Engineer: The target is a type IV secretion system protein from an unclassified Bartonella: MRNWLIGARTVYVDMRAEQDLINQTYSMTLPQSPAYRMLVEYHQQNDPYSRSANETVEVQVNAVIAISDDTWQIEWTETTRARTGAVNETKLWQATATVILATPKTEQQMMSNPIGLFVKQFAWTPRL

The starting design is a 91-residue minibinder: SEEEKRRQLELYQRVFRKLKKRLAEQLRELNKQRREIEREIRRARDSGDDEGLEEALEKLERLRLRMIIATANSESKMQQVLAQIDEIRRQ

Folding the sequences together gives this model.
Amino acid sequence: MRNWLIGARTVYVDMRAEQDLINQTYSMTLPQSPAYRMLVEYHQQNDPYSRSANETVEVQVNAVIAISDDTWQIEWTETTRARTGAVNETKLWQATATVILATPKTEQQMMSNPIGLFVKQFAWTPRL
Amino acid sequence: SEEEKRRQLELYQRVFRKLKKRLAEQLRELNKQRREIEREIRRARDSGDDEGLEEALEKLERLRLRMIIATANSESKMQQVLAQIDEIRRQ
Repeated sequence: MRNWLIGARTVYVDMRAEQDLINQTYSMTLPQSPAYRMLVEYHQQNDPYSRSANETVEVQVNAVIAISDDTWQIEWTETTRARTGAVNETKLWQATATVILATPKTEQQMMSNPIGLFVKQFAWTPRL
Repeated sequence: SEEEKRRQLELYQRVFRKLKKRLAEQLRELNKQRREIEREIRRARDSGDDEGLEEALEKLERLRLRMIIATANSESKMQQVLAQIDEIRRQ
């Protein structure tokens, strides 16, 4: 769950590193699911490649809590910096994510997602 | 079954080796690029090309970030593979 969130929310200046993080998150997101659609929409409205021209976002995961057999709560801090390095904002966030396990059967599936863990639904919100 | 367990173990062991080889290959290529950028820096300094120097230094920082991310991602996957191997062996 930690890596799924980091890849979804991090904004780096290096486009290849950013792409690798995004690809990691999508490899752990269930195709044709509410999570997949929401994530695509989020990245369309908040394109990390456009954002990286003006800012970076660093993610620090503070807690990963199992609420139930298939549901996790994640708490993290985002630090947004200008390209000068100055901190523009520090914000606390939380998410709830529902997951499934689909045991990988092929070498390629094992290389991309060795556990076979997929997010099928999530919601995130700033903490007050 | 024992035959399926053995097959899964062989697959995960092969995956571990491939991930390790892939990282070594990526780092070797990135180090070649680092040396090229270092030569760019020397040439820009020798010729007084301030704009070229600034561009080369930016390339070097981006390359450093790529190496850090590639290493962290590969190591995370390799740890997950080892955990799966341990789990199968406990069954």

Where do they meet?

Analyst: The binder's first helix lies against target Glu107, Met110 and Met111. Its second runs from target Tyr12, Asp14 and Leu21 to the loop residues Pro114 and Ile115. All structures and binding effects here are computed, not measured.

Engineer: The first mutant changes binder Gln8 to Arg, Asn73 to Ile and Ser76 to Met. Gln8 grazes target Thr103, Asn73 skims Asp20, Leu21 and Gln24, and Ser76 hydrogen-bonds to Asn3. Is predicted binding better, or not?

Analyst: Better, yes, so all three carry forward. Ile73 rests against target Asp20 and Leu21, and Met76 against Asn3 and Gln24. Binder Arg8 stays peripheral, and Lys77 leaves target Ser112. Fuller hydrophobic packing probably helps, though no single substitution can take the credit.

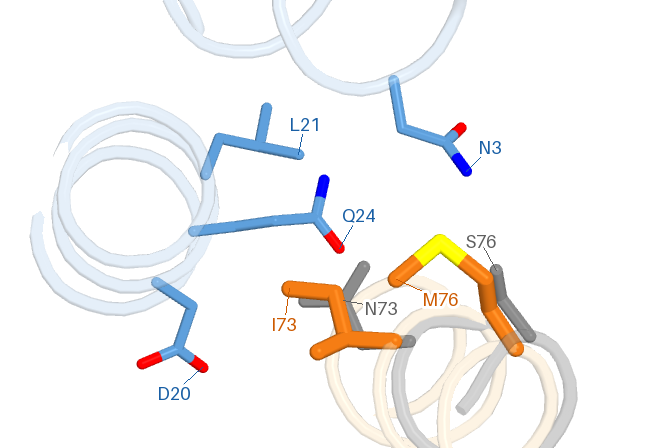
Asn73 to Ile and Ser76 to Met, old side chains gray and new orange, with target Asn3, Asp20, Leu21 and Gln24 in blue. Each close-up shows one of several predicted models, with close polar atoms joined by dashes; the text follows the consensus of the predictions, so the two can differ.

Engineer: Leu19, in the first helix, touches target Met111. True or false: Leu19 to Ile would outperform the best design so far.

Analyst: False, they are predicted to tie. Ile19 still meets Met111, although binder Lys77 loses its packing against target Pro114. Either hydrophobic isomer seems adequate, and Leu19 stays.

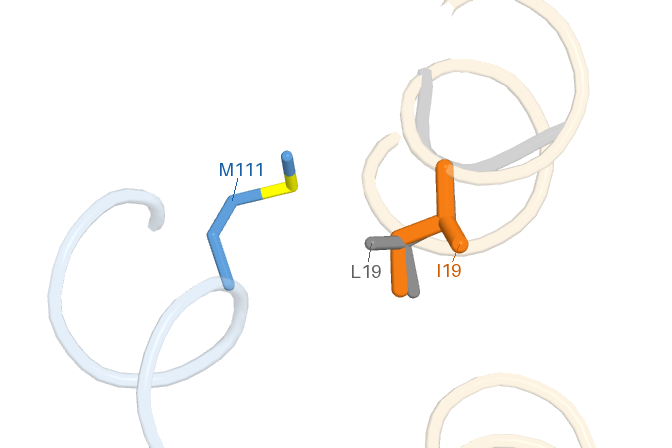
Leu19 to Ile beside target Met111.

Engineer: Next come Leu19 to Ala, Gln26 to Asn and Gln80 to Asn. Leu19 meets target Met111, Gln26 brushes Asp20, and Gln80 lies against Pro114 and Ile115. How does this mutant rank?

Analyst: The best design so far is predicted to bind far more strongly. The mutant has no reliable placement. Each side chain gets shorter, so lost packing is a plausible cause.

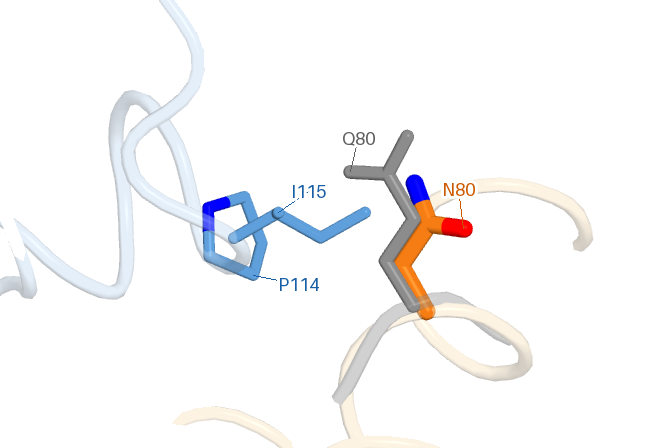
Gln80 to Asn, overlaid on the earlier pose, with target Pro114 and Ile115.

Engineer: Binder Val15 nestles among target Glu107, Met110 and Met111. Is complex formation favoured or disfavoured by Val15 to Phe?

Analyst: Strongly disfavoured in the prediction, with no trustworthy bound arrangement. Phenylalanine is hydrophobic too, but its ring is probably too large for this space.

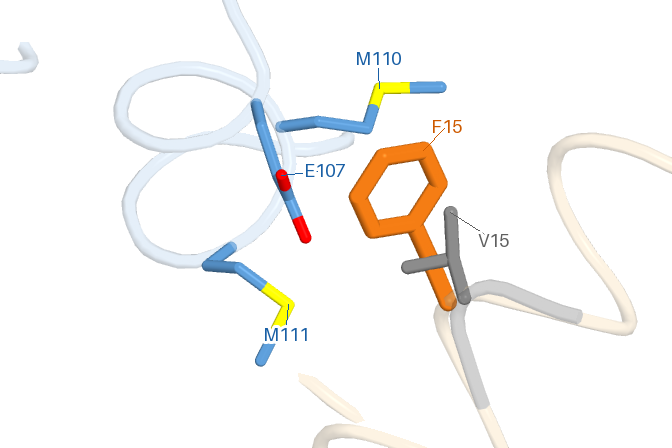
Val15 to Phe with target Glu107, Met110 and Met111.

Engineer: Take Arg14 to His, Leu65 to Ile and Gln80 to Arg. Arg14 forms a salt bridge with target Glu107, Leu65 touches target Tyr12, and Gln80 covers Pro114 and Ile115. How is the thermodynamic favourability of binding affected?

Analyst: It is predicted to fall sharply, and the binder's position becomes uncertain. Shorter, mostly neutral histidine is a poor salt-bridge partner, but either other substitution could be responsible.

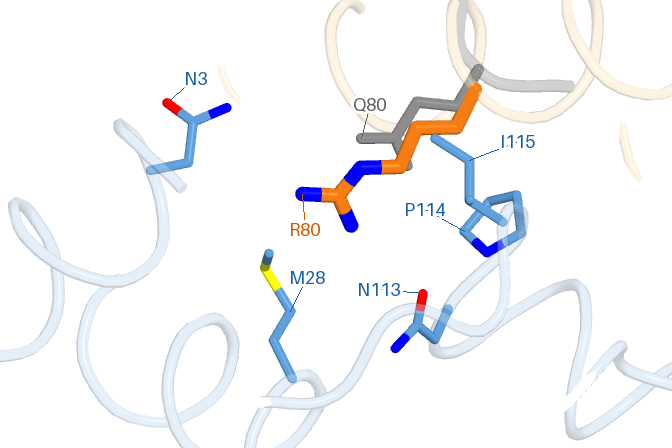
Gln80 to Arg, overlaid on the earlier pose, near target Asn3, Pro114 and Ile115.

Engineer: Ile69, in the second helix, contacts target Tyr12, Ala17 and Leu21. Compare Ile69 to Val with the best design so far: which binds more tightly?

Analyst: The mutant, by prediction, and it becomes the best design so far. Valine keeps the same partners, so the contacts don't explain the gain. Perhaps the smaller side chain fits with less strain.

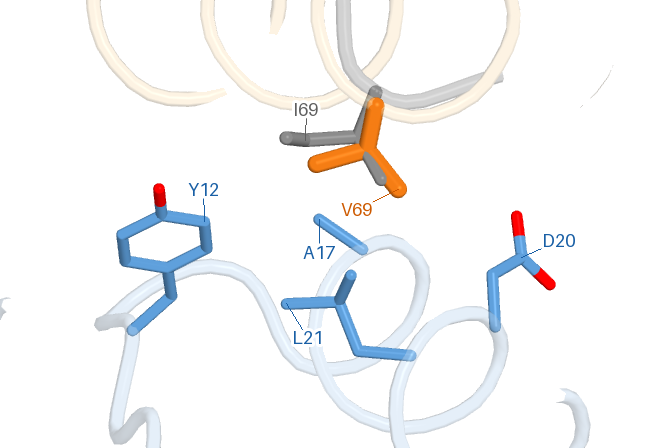
Ile69 to Val among target Tyr12, Ala17, Asp20 and Leu21.

Engineer: Now binder Tyr12 to His, Val15 to Lys and Arg62 to Glu. Tyr12 touches target Met110 and Pro114, hydrogen-bonding to the proline's backbone. Val15 sits by target Glu107, Met110 and Met111, and Arg62 meets Asp14 near the like-charged Arg83. Is binding better?

Analyst: No, it is predicted to be far worse, with no convincing complex. Glutamate might ease the repulsion, but burying lysine or losing the tyrosine's contacts could outweigh that.

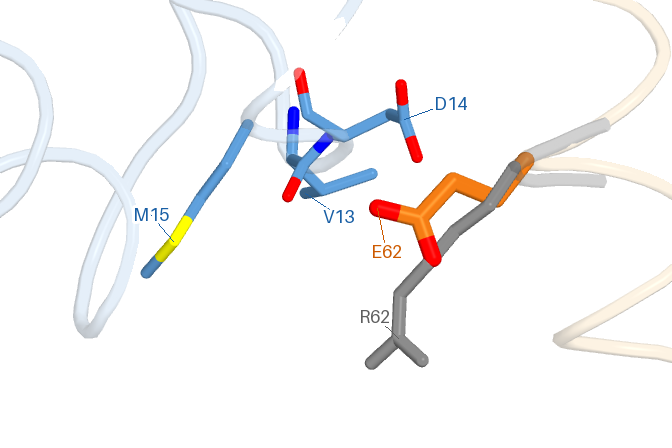
Arg62 to Glu, overlaid on the earlier pose, with target Val13, Asp14 and Met15.

Engineer: Another mutant combines Arg14 to Lys, Arg62 to Asp and Gln80 to His. The original residues meet target Glu107, Asp14 and the Pro114 loop, respectively. True or false: it would outperform the best design so far.

Analyst: False, it is expected to underperform badly. No dependable structure emerges, so the cause is unclear. Removing a like-charge pairing with target Arg83 apparently isn't enough to carry this combination.

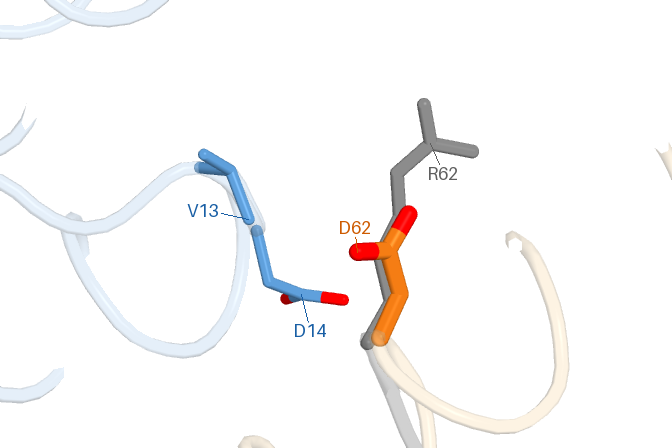
Arg62 to Asp beside target Val13 and Asp14.

Engineer: Binder Lys77 hydrogen-bonds to the backbone of target Met111 and leans on Pro114. Rank Lys77 to Leu against the best design so far: which binds more strongly?

Analyst: Neither; their predictions look equivalent, and Lys77 stays. Leucine loses the hydrogen bond but keeps the Pro114 contact, suggesting that nonpolar packing can suffice here.

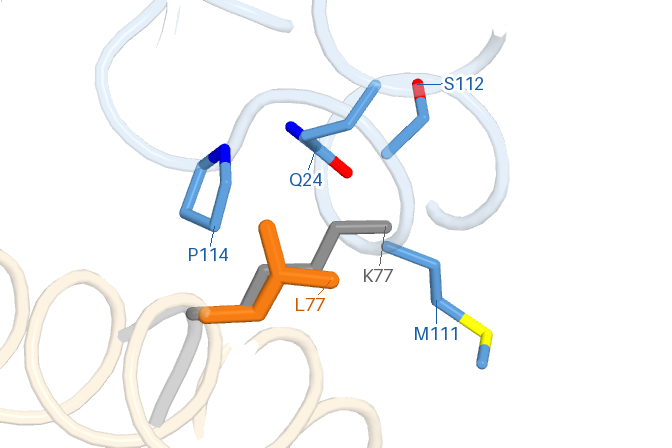
Lys77 to Leu with target Gln24, Met111, Ser112 and Pro114.

Engineer: Leu11, in the first helix, rests on target Met110. Does Leu11 to Met favour or disfavour complex formation?

Analyst: Neither; predicted formation is unaffected, so Leu11 remains. Methionine also reaches target Thr106 and Glu107, while binder Arg14 gains packing against Glu107 and Lys18 loses it. Touching more of the target need not improve a design.

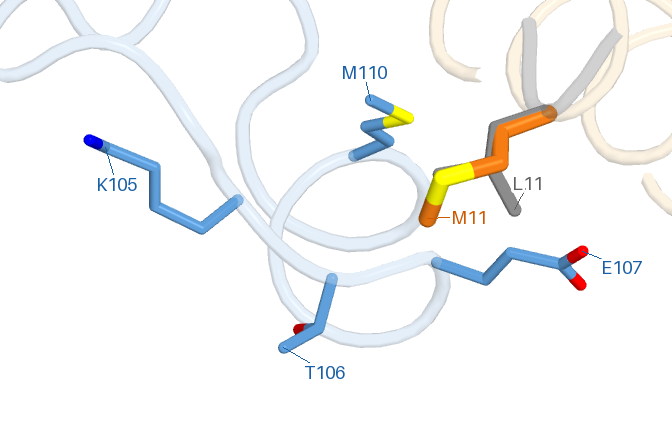
Leu11 to Met near target Lys105, Thr106, Glu107 and Met110.

Engineer: Binder Arg22 only brushes target Met111. How does Arg22 to Asn affect the thermodynamic favourability of binding?

Analyst: As computed, it is unaffected, and Arg22 stays. Asparagine makes the same glancing contact, so this position probably contributes little.

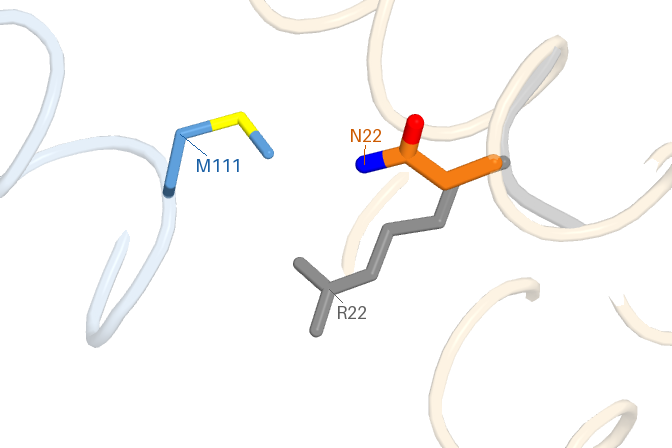
Arg22 to Asn beside target Met111.

Engineer: Consider Leu65 to Tyr, Arg66 to Lys and Gln80 to His. Leu65 contacts target Tyr12, Arg66 lies against Asp14 and the like-charged Arg16, and Gln80 meets Pro114 and Ile115. Which binds more tightly, this mutant or the best design so far?

Analyst: The best design so far, by a wide predicted margin. The mutant cannot be placed with confidence. Tyrosine may crowd the interface, though replacing Gln80 is also a recurring feature of poor mutants.

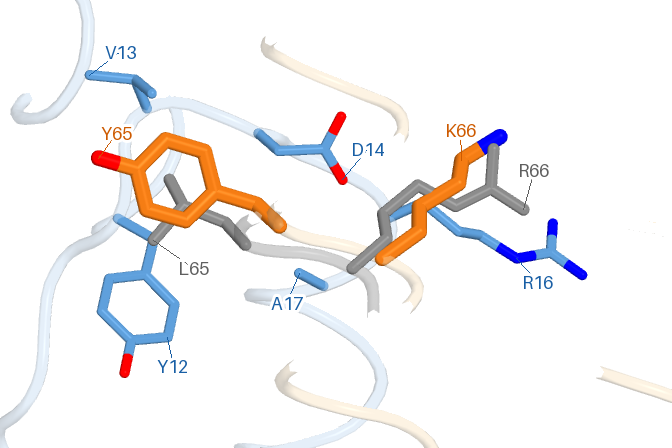
Arg66 to Lys and Leu65 to Tyr with target Tyr12, Asp14 and Arg16.

Engineer: Is binding better after Val15 to Lys alone, where valine contacts target Glu107, Met110 and Met111?

Analyst: No, the prediction is far worse and offers no reliable bound geometry. Despite the nearby glutamate, a long, charged side chain seems ill suited to these methionines. Together with the phenylalanine result, this suggests a need for something compact and nonpolar.

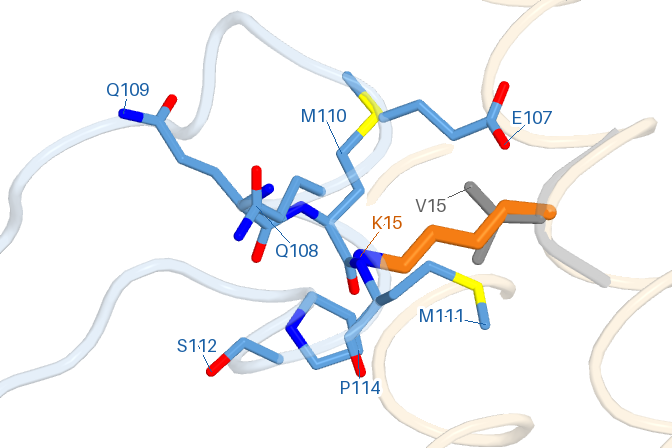
Val15 to Lys, overlaid on the earlier pose, near target Glu107, Met110 and Met111.

Engineer: Val81, in the second helix, touches target Pro114. True or false: Val81 to Ala would outperform the best design so far.

Analyst: False, a tie is predicted, and Val81 is kept. Alanine hardly reaches Pro114, so this particular contact appears dispensable.

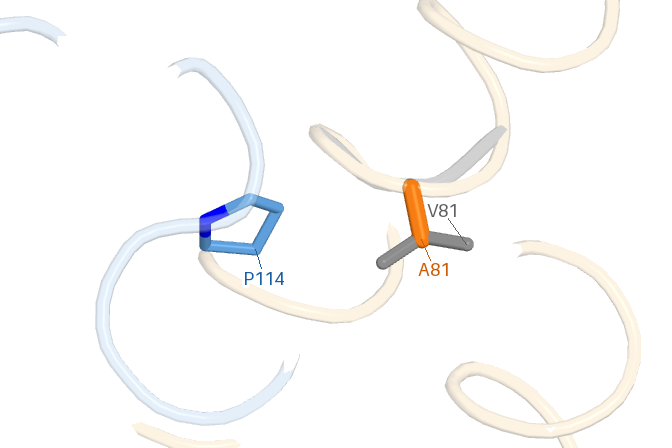
Val81 to Ala beside target Pro114.

Engineer: Next are Ile73 to Leu, Lys77 to Arg and Gln80 to Arg. Ile73 now rests on target Asp20 and Gln24, Lys77 engages Met111 and Pro114, and Gln80 covers Pro114 and Ile115. How does this mutant rank?

Analyst: The best design so far has much stronger predicted binding. The mutant's placement is unresolved. Bulky arginines a helical turn apart might crowd the target loop, but the leucine could matter too.

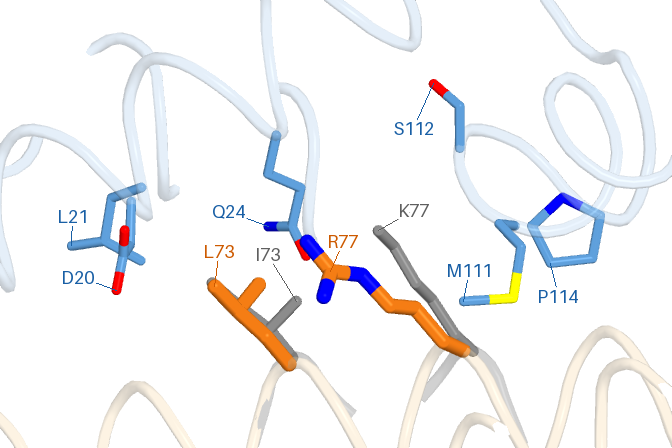
Ile73 to Leu and Lys77 to Arg, overlaid on the earlier pose, with target Asp20, Gln24, Met111 and Pro114.

Engineer: What about Arg8 to Trp, Leu11 to Val and Ile73 to Leu? Arg8 skims target Thr103 and Pro104, Leu11 meets Met110, and Ile73 meets Asp20 and Gln24. Is complex formation favoured?

Analyst: It is predicted to be heavily disfavoured. Trp8 and Val11 both contact target Met110, and Leu73 keeps isoleucine's partners. Binder Tyr12, however, loses its packing against target Pro114, while Lys77 trades its Met111 hydrogen bond for one to Gln24 and touches Ser112. The substitutions may together shift how the helices sit.

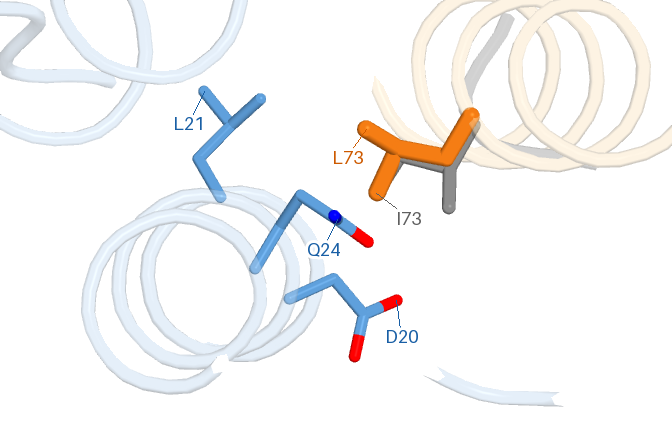
Ile73 to Leu with target Asp20, Leu21 and Gln24.

Engineer: Take binder Tyr12 to Met, Ile73 to Arg and Met76 to Ser. Tyr12 engages target Met110 and Pro114, Ile73 touches Asp20 and Gln24, and Met76 touches Asn3 and Gln24. What happens to the thermodynamic favourability of binding?

Analyst: It drops steeply in the prediction, leaving no credible pose. Methionine lacks tyrosine's hydroxyl, arginine adds bulk and charge, and serine offers less packing surface. Any of these could contribute.

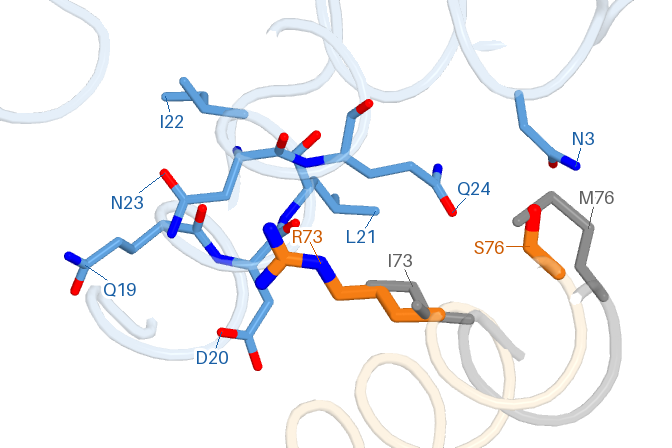
Ile73 to Arg and Met76 to Ser, overlaid on the earlier pose, with target Asn3, Asp20, Leu21 and Gln24.

Engineer: Lys77 to Asn replaces the residue that bonds to target Met111's backbone and rests on Pro114. Which binds more tightly, the mutant or the best design so far?

Analyst: The best design so far, as modelled. Asparagine keeps both interactions, so the contacts don't explain the loss. Since leucine is tolerated, lysine's hydrocarbon stretch may matter more than its hydrogen bond.

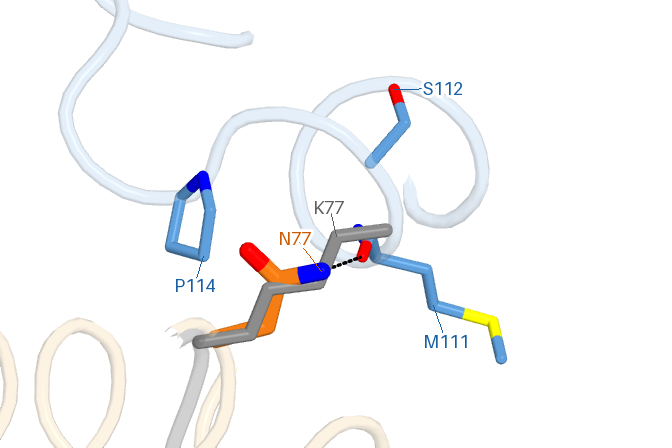
Lys77 to Asn with target Met111, Ser112 and Pro114.

Engineer: Which design is best overall?

Analyst: The one carrying Gln8 to Arg, Ile69 to Val, Asn73 to Ile and Ser76 to Met. Its interface is confidently modelled, and it is predicted to bind far better than the start: SEEEKRRRLELYQRVFRKLKKRLAEQLRELNKQRREIEREIRRARDSGDDEGLEEALEKLERLRLRMIVATAISEMKMQQVLAQIDEIRRQ

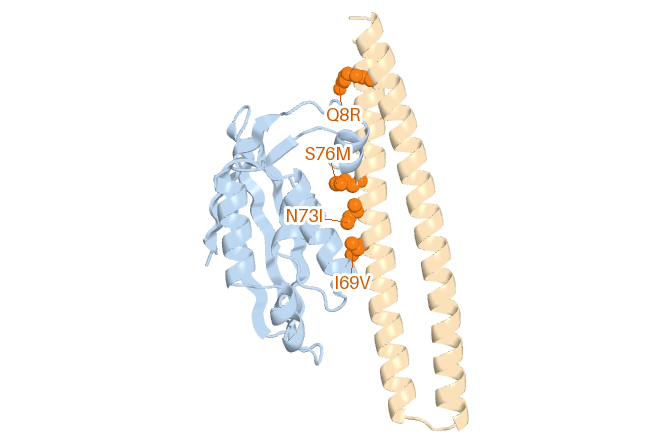
The final complex, target pale blue and binder pale orange, with side chains that differ from the start as orange spheres.

Engineer: What does this target want from a binder?

Analyst: The predictions favour compact hydrophobic side chains: Val15 against target Met110 and Met111, and Val69 against target Tyr12, Ala17 and Leu21. Beside target Pro114, binder position 77 does better with lysine or leucine than asparagine. Single substitutions support all three preferences.

They also favour hydrophobic Ile73 and Met76 near target Gln24, and keeping binder Tyr12 and Gln80 on the Pro114 loop, though that evidence comes only from combined substitutions. Binder Arg14 and Lys18 form salt bridges with target Glu107, as Glu58 does with target Arg83, but their separate value is untested. Binder positions 11, 19, 22 and 81 tolerate the single substitutions tried.

The predictions argue against a large ring or positive charge at position 15, a short polar residue at 77, and combinations that replace Tyr12, Ile73 or Gln80 in the binder.